# Substitutions in a minibinder against a DUF669 domain-containing protein

The target is a DUF669 domain-containing protein.

Target sequence: MSIRDRVNSVKESWNVASDGINDGYQGLESGEYLVMAAKITRSDWDTVNVRAEVIEGENTGTNDFISLGVDELKKDGTPLPDFVIDRNIKTISKLAYVLGVDIPDEAWDDVGDLVEVFKPAEGGMFKMILTVKPNKKRPEYPFKEYDFEKVDANELPNTEIDVADEDIPF

Starting binder sequence: SEEEEAREMAFDALELIAKRLGVDPASIPGHLAIIERTSDTTVLVYMPKALYRYNAETEELKEL

Predicted starting complex, target first:
Amino acid sequence: MSIRDRVNSVKESWNVASDGINDGYQGLESGEYLVMAAKITRSDWDTVNVRAEVIEGENTGTNDFISLGVDELKKDGTPLPDFVIDRNIKTISKLAYVLGVDIPDEAWDDVGDLVEVFKPAEGGMFKMILTVKPNKKRPEYPFKEYDFEKVDANELPNTEIDVADEDIPF
Amino acid sequence: SEEEEAREMAFDALELIAKRLGVDPASIPGHLAIIERTSDTTVLVYMPKALYRYNAETEELKEL
């Protein structure tokens, strides 16, 4: 199928002037966002849940909910695979780094303790790198992937001085 | 693509998992499950505290 055929197919049911790129999906698109960790809680899935609120640009005030697992064991007490555990540890460790949180070794044993370790970081800012992967069968329920980057202190709003780095295209 | 096919199988599995758990599939966070395709018709779905195998050919979900 040519790109021309795909363009015609898209235009059949999608209006560029009034419709969003992700029909039915109301959340953030793939991109990088400056966010605040507005709330950090234990979710119903026993995960570390972060309500990330966008704090600049056209999406200011939009929330995205980040849910990070920490489980080592299945319900029956047998272990989850190493690659699952490792991915979860890496993701939580990156979040801790960007928020300036030191996680004591024992806090990894209990999701409630882990959440309490993160609580002082509520209000902290970080760069959220969001990848939204389409679900053609259910466009309203895309898959998401996260990465995080630290926000330098000199990127905080100061209308005259911080933007002296005028060569930052934004 | 193979990646898109895996995501489609994974979502079919998540609908069945949600039914077993008594929750709306839409309530499962999009990052929560880890997906591993093991064949053209089989995917493993890693949830908190659980592992499932889904066979798209038979439409069977088995908790491992």
């Amino acid at each position: 199928m040519s790109i021309r055929d795909r363009v015609n197919s898209v235009k059949e049911s999608w209006n560029v002037a009034s419709d969003g790129i992700n029909d039915g999906y109301q959340g953030l698109e793939s991109g990088e966002y400056l966010v605040m960790a507005a709330k950090i809680t234990r979710s119903d899935w026993d995960t570390v849940n972060v309500r990330a609120e966008v704090i600049e640009g056209e999406n200011t005030g939009t929330n995205d909910f980040i849910s990070l697992g920490v489980d080592e064991l299945k319900k029956d007490g047998t272990p989850l695979p190493d690659f699952v555990i490792d991915r979860n540890i890496k993701t939580i460790s990156k979040l801790a780094y960007v928020l300036g949180v030191d996680i004591p070794d024992e806090a990894w044993d209990d999701v409630g303790d882990l959440v309490e370790v993160f609580k002082p970081a509520e209000g902290g800012m970080f760069k959220m790198i969001l990848t939204v992967k389409p679900n053609k069968k259910r466009p309203e329920y895309p898959f998401k992937e996260y990465d995080f980057e630290k926000v330098d202190a000199n990127e905080l709003p100061n209308t005259e001085i911080d933007v002296a780095d005028e060569d930052i295209p934004f | 693509s193979e990646e898109e096919e895996a995501r489609e199988m994974a979502f079919d599995a998540l609908e069945l998992i949600a039914k077993r758990l008594g929750v709306d599939p839409a309530s499962i966070p999009g990052h929560l499950a880890i997906i591993e395709r093991t064949s053209d018709t089989t995917v493993l779905v890693y949830m908190p505290k659980a592992l499932y195998r889904y066979n798209a050919e038979t439409e069977e979900l088995k908790e491992l």

All structures and outcomes here are predictions, obtained by evaluating computer-built interfaces rather than by measurement.

Step 1. Changing I to S at position 34 makes the binder rank worse than the starting design, which remains the baseline. I34, on the binder's first strand, rests against target F83, V84 and R87, whereas the serine variant cannot be placed on the target with confidence. A small polar side chain is probably a poor substitute for isoleucine against this largely hydrophobic face of a target helix.

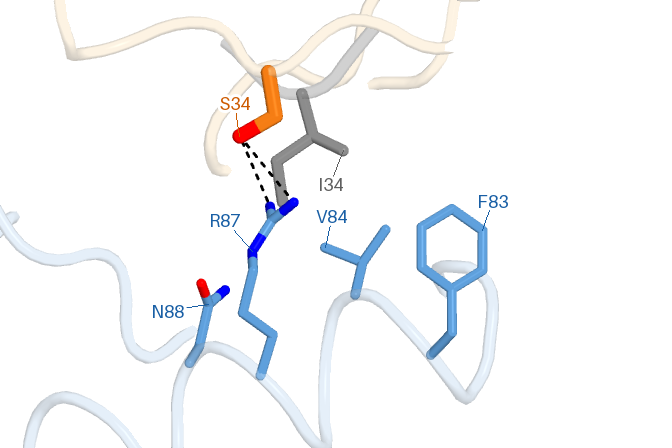
I to S at binder position 34, with the old side chain in gray, the new one in orange and target F83, V84, R87 and N88 in blue. Only one of the repeated predictions is pictured each time, with dashes for its possible hydrogen bonds; the text follows the consensus of the predictions, so the two can differ.

Step 2. With P to M at position 29, in the binder's second helix, the modelled interaction gets stronger, and the variant becomes the baseline. Proline lies against target W45 and S67, while methionine reaches target Y141 and the binder shifts its pose. Binder H31 now meets target W45 and hydrogen-bonds to target S67, and binder Y46 bonds to target N88. Binder V23 and H31 lose their packing with target W45 and Y146, respectively, and the backbone bond from binder G30 to target K144 disappears. The flexible methionine may suit the tyrosine ring, although the gain could also come from the wider rearrangement.

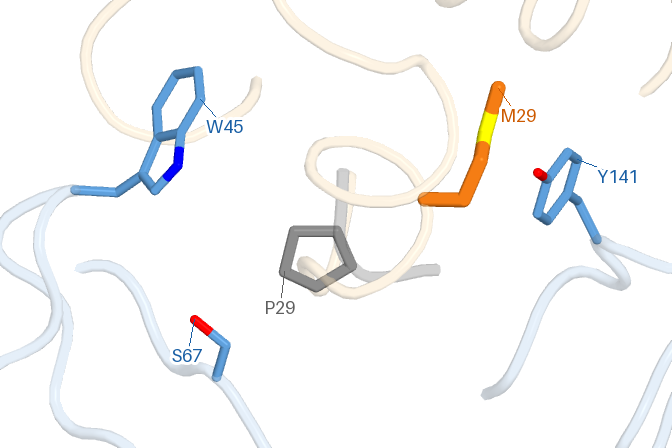
P to M at binder position 29, shown with target W45, S67 and Y141.

Step 3. The substitution of A to Q at position 33 ranks better and is carried forward. Alanine at this first-strand site has no consistent partner on the target, but glutamine forms a hydrogen bond to target N88, which binder Y46 gives up. Binder I35, P48 and K49 also gain contacts with target V84, W45 and K74, respectively. The longer amide side chain plausibly makes a better partner for the asparagine and lets nearby parts of the binder settle closer.

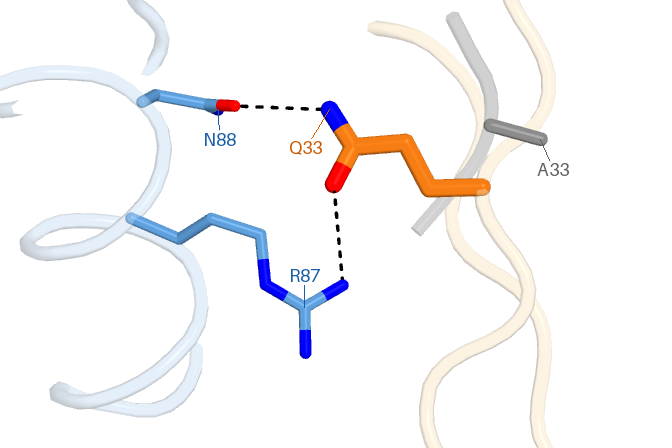
A to Q at binder position 33, beside target R87 and N88.

Step 4. After L to I at position 64, the binder's last residue, the modelled interaction gets weaker, so leucine stays. Both residues make a backbone hydrogen bond to target K74. Elsewhere, binder K49 loses its packing against target D71 and binder E63 its salt bridge to target K75, while binder H31 gains packing with target S67. The cost may be indirect, since the contact at position 64 itself does not explain it.

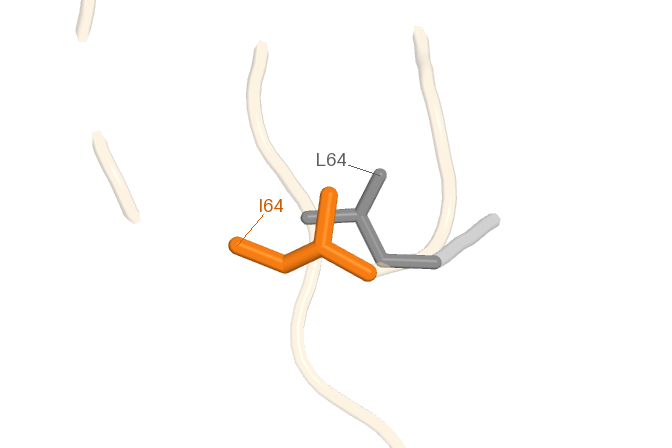
L to I at binder position 64, with no target residue near enough to draw.

Step 5. Exchanging K to R at position 49 leaves the ranking about the same, and the baseline keeps lysine. In this binder loop, lysine lies among target D46, D71, K74 and K75, with a salt bridge to D46 and backbone hydrogen bonds to D71 and K75. Arginine loses the interactions with D46 but retains the others. This suggests that the backbone bonds and remaining packing are enough to hold the loop with either long, basic side chain.

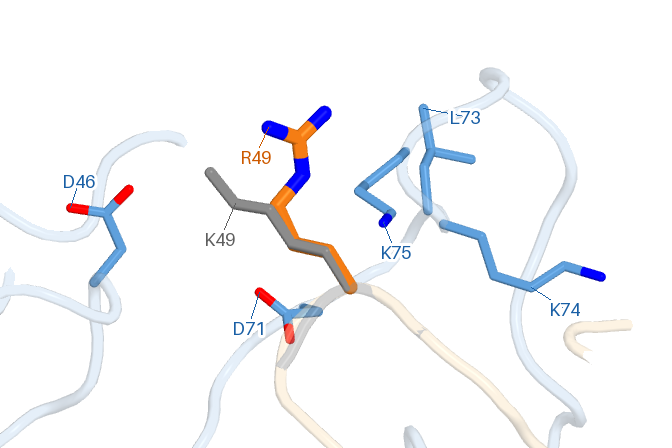
K to R at binder position 49, among target D46, D71, L73, K74 and K75.

Step 6. The variant with L to V at position 51, on the binder's third strand, ranks better and becomes the baseline. Leucine presses against target P81, whereas valine only grazes target K74, L80 and P81. In the binder's second helix, P25 gains contact with target Y141, S27 a hydrogen bond to target W45, and H31 packing with target S67. Binder A10, F11 and I34 lose contact with target F143. Valine is smaller and well suited to strands, so it may let the binder seat itself more favorably, with the benefit arising away from the substitution.

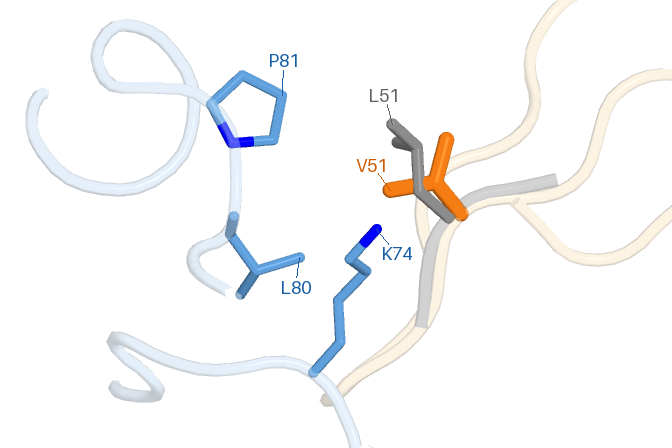
L to V at binder position 51, shown with target K74, L80 and P81.

Step 7. Substituting L to N at position 44 has no clear effect on the ranking and is not kept. Neither residue at this site on the binder's second strand engages the target consistently, which probably explains why the change in polarity matters so little. A new contact between binder F11 and target K137 brings no evident advantage.

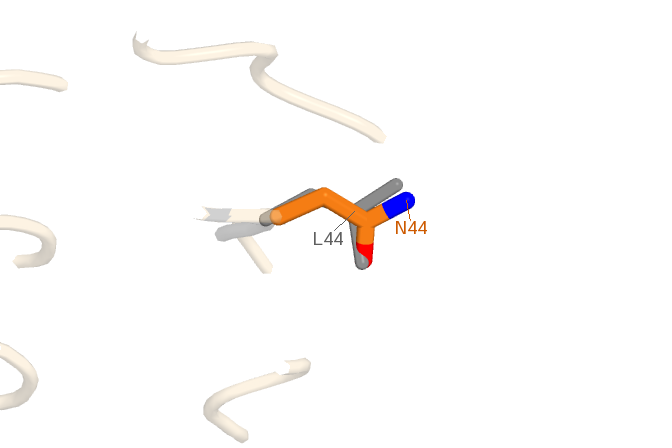
L to N at binder position 44, with no target residue within drawing distance.

Step 8. With P to V at position 25, the modelled interaction is about as strong as before, and the baseline stands. Proline in the binder's second helix leans on target Y141, while valine only brushes target R138. The salt bridge from binder E15 to target R138 and the hydrogen bond from binder S27 to target W45 are also lost, so these contacts appear dispensable in this setting.

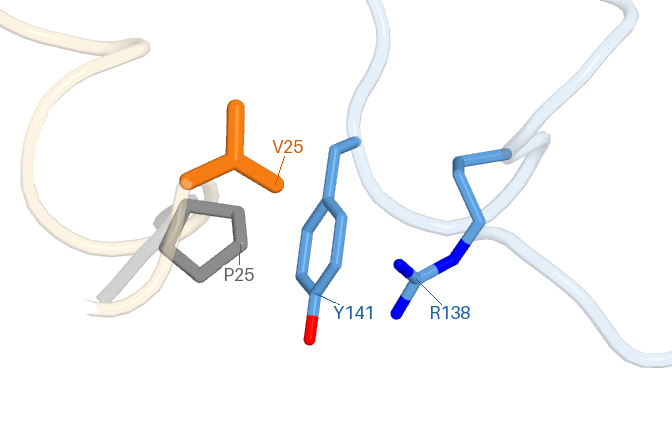
P to V at binder position 25, near target R138 and Y141.

Step 9. The change of E to L at position 63 ranks level with the baseline and is set aside. Glutamate on the binder's fourth strand forms a salt bridge with target K75, whereas leucine finds no lasting contact. Binder F11 again picks up target K137. The bridge seems to contribute little, as is common for charge pairs that compete with water, so its loss alone is unlikely to explain step 4.

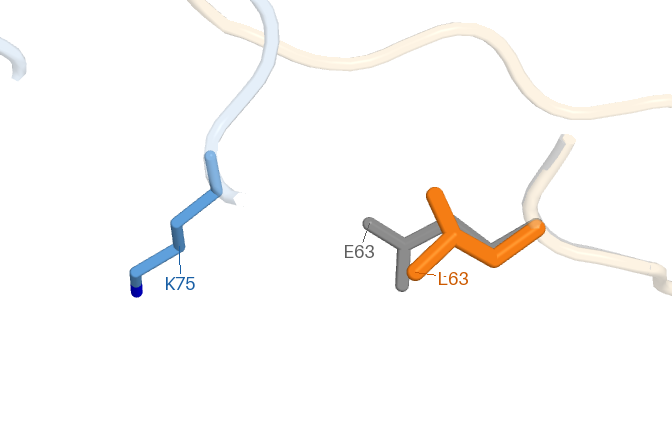
E to L at binder position 63, shown with target K75.

Step 10. For L to V at position 64, the ranking is essentially unchanged, and leucine is retained. The backbone hydrogen bond to target K74 persists, and binder F11 gains contact with target K137. Valine branches next to the backbone just as isoleucine does, so branching alone does not account for step 4, although that comparison uses an earlier baseline.

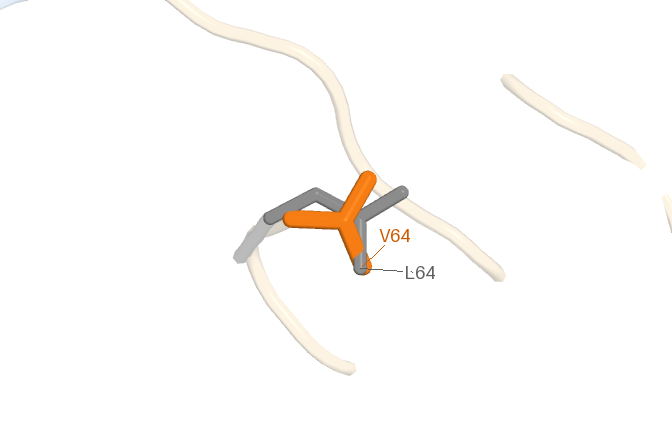
L to V at binder position 64, with no target residue close enough to appear.

Step 11. Introducing L to E at position 64 makes the modelled interaction neither clearly stronger nor weaker, and the baseline is unchanged. Glutamate keeps the backbone bond to target K74 but forms no salt bridge with it. An interaction made through the main chain would explain why both hydrophobic and acidic residues can serve here, though it leaves the isoleucine result unexplained.

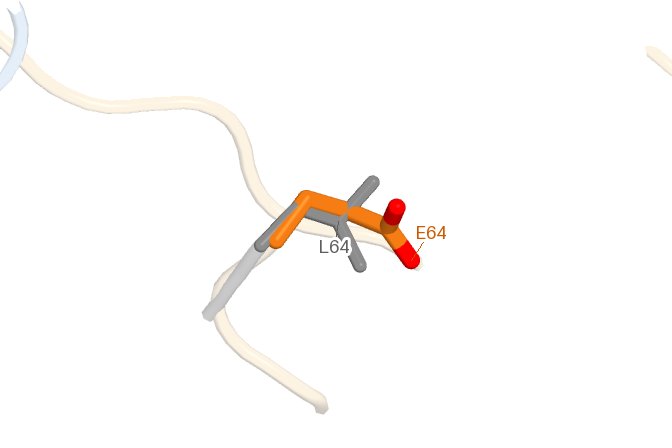
L to E at binder position 64, with no target residue in range.

Step 12. Shortening E to D at position 4, in the binder's first helix, gives a similar rank and is not carried forward. Both acids form a salt bridge with target K136, whose flexible side chain can presumably accommodate the difference in reach. The bridge between binder E63 and target K75 drops out, again without an apparent penalty.

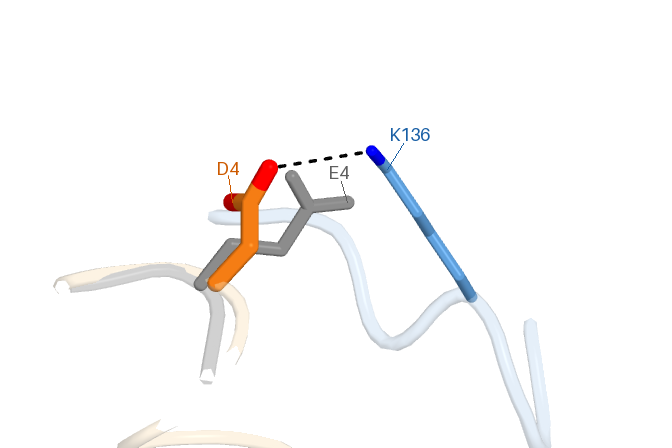
E to D at binder position 4, beside target K136.

Step 13. The variant with R to P at position 7 ranks about even with the baseline, which keeps arginine. R7 lies against target K133 and F143 and hydrogen-bonds to the backbone of target P134, but it also brings a positive charge close to that lysine. Proline contacts target K133, P134 and N135. Binder E4 switches its salt bridge from target K136 to K137, and binder E8 engages target N135 and the K136 backbone. Binder F11 loses target N135, and binder P25 loses target Y141. Relief of charge repulsion and the new contacts may offset these losses and the strain that proline usually brings to a helix.

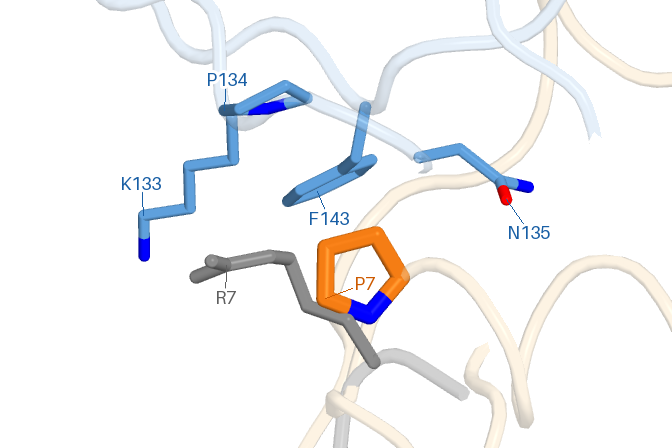
R to P at binder position 7, with target K133, P134, N135 and F143.

Step 14. After V to M at position 23, the modelled interaction holds steady, and the substitution is not adopted. Valine in this binder loop only skims target W45, while the longer methionine settles against it. Binder F11 trades target Y141 for K137, binder P25 also leaves that tyrosine, and binder E15 loses its bridge to target R138. Closer packing on the tryptophan may be cancelled by these losses.

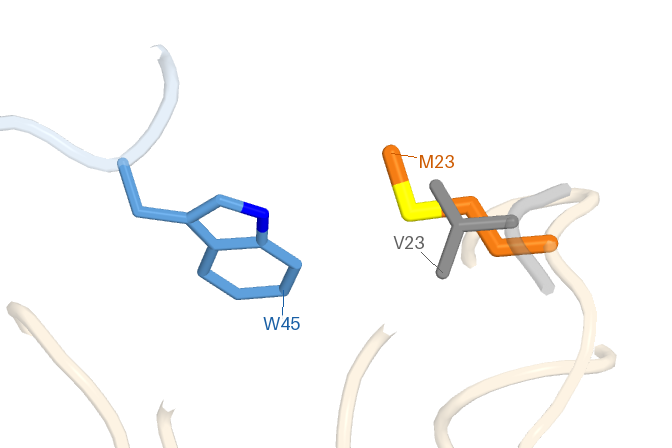
V to M at binder position 23, next to target W45.

Step 15. Changing G to I at position 30 makes little difference to the ranking, so glycine remains. Glycine in the binder's second helix has only marginal contact with target S67, whereas isoleucine lies against both F65 and S67 of the target. Binder F11, E15 and P25 undergo the same contact changes as in step 14. Here too, added bulk seems to exchange contacts in one region for contacts in another.

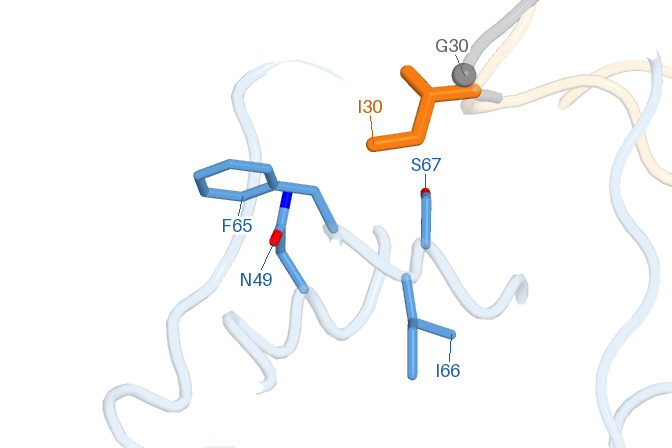
G to I at binder position 30, shown with target N49, F65, I66 and S67.

Step 16. With D to T at position 12, in the first helix, the binder ranks much as before, and the baseline is retained. The salt bridge to target K137 becomes a hydrogen bond, and binder F11 also meets that lysine, suggesting that a neutral polar partner suffices. Binder Q33 loses its hydrogen bond to target N88, so that bond may not be the whole reason for the gain in step 3.

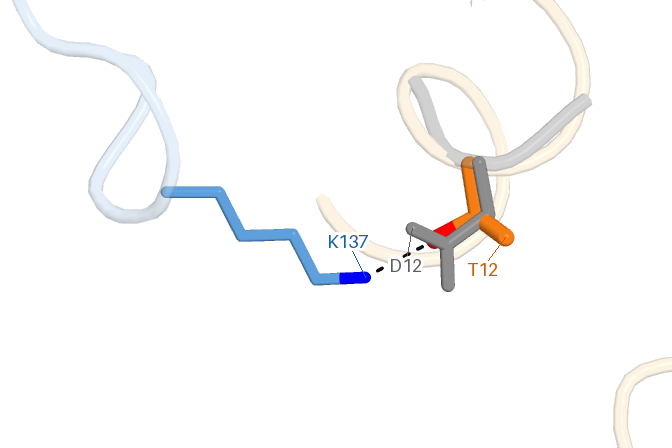
D to T at binder position 12, beside target K137.

Step 17. The substitution of P to F at position 48 ranks far worse and is discarded. Proline in this binder loop fits against target W45 and T47, while phenylalanine keeps only W45. Binder Q33 gains a hydrogen bond and packing with target R87, and binder I35 meets target F83. However, binder P25, S27 and L32 lose their contacts with target Y141, W45 and F143, respectively. The large ring may push the binder out of position, or the loop may depend on the rigidity of proline.

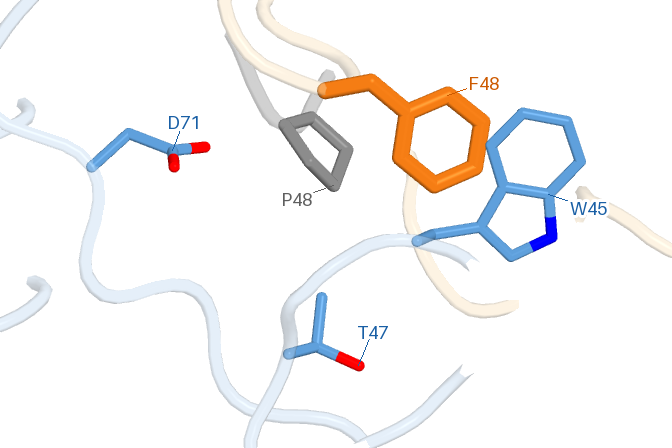
P to F at binder position 48, with target W45, T47 and D71.

The best design overall is the baseline from step 6, which combines P to M at position 29, A to Q at position 33 and L to V at position 51. It ranks far better than the starting design, and its interface is predicted with confidence.

Final binder sequence: SEEEEAREMAFDALELIAKRLGVDPASIMGHLQIIERTSDTTVLVYMPKAVYRYNAETEELKEL

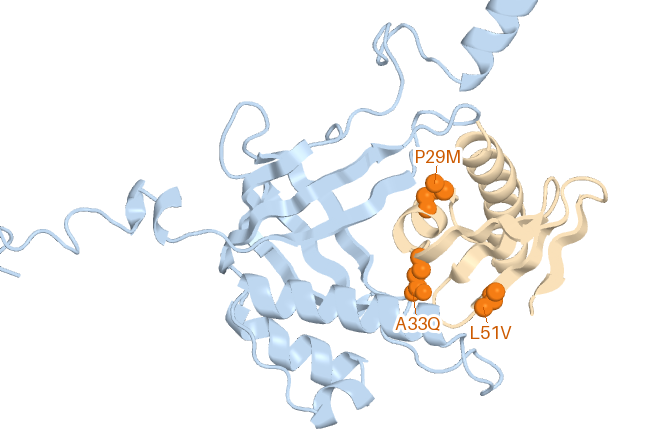
The whole final complex, with the target in pale blue, the binder in pale orange and the side chains that differ from the start as orange spheres.

The predictions favor a binder that covers the target's aromatic and hydrophobic surfaces with closely fitting side chains. Binder I34 and Y46 cover target F83 and V84, while binder L21, I28, H31, M47 and P48 surround target W45. Binder M29 spans target Y141 and F143, with binder F11 also on the tyrosine and binder L32 and I35 on the phenylalanine. Among the positions varied, the preferred residues are a hydrophobic isoleucine at 34, a compact proline at 48, a flexible methionine at 29, a hydrogen-bonding glutamine at 33 and a small valine at 51.

The charged contacts appear more forgiving. Binder E4, D12 and E15 face target K136, K137 and R138, and binder K49 faces target D46 and D71, but aspartate at 4, threonine at 12 and arginine at 49 each serve about equally well. Extra hydrophobic bulk at binder positions 23 and 30 brings no net gain. The predictions argue against serine at 34, isoleucine at 64 and, most strongly, a bulky phenylalanine in place of the proline at 48.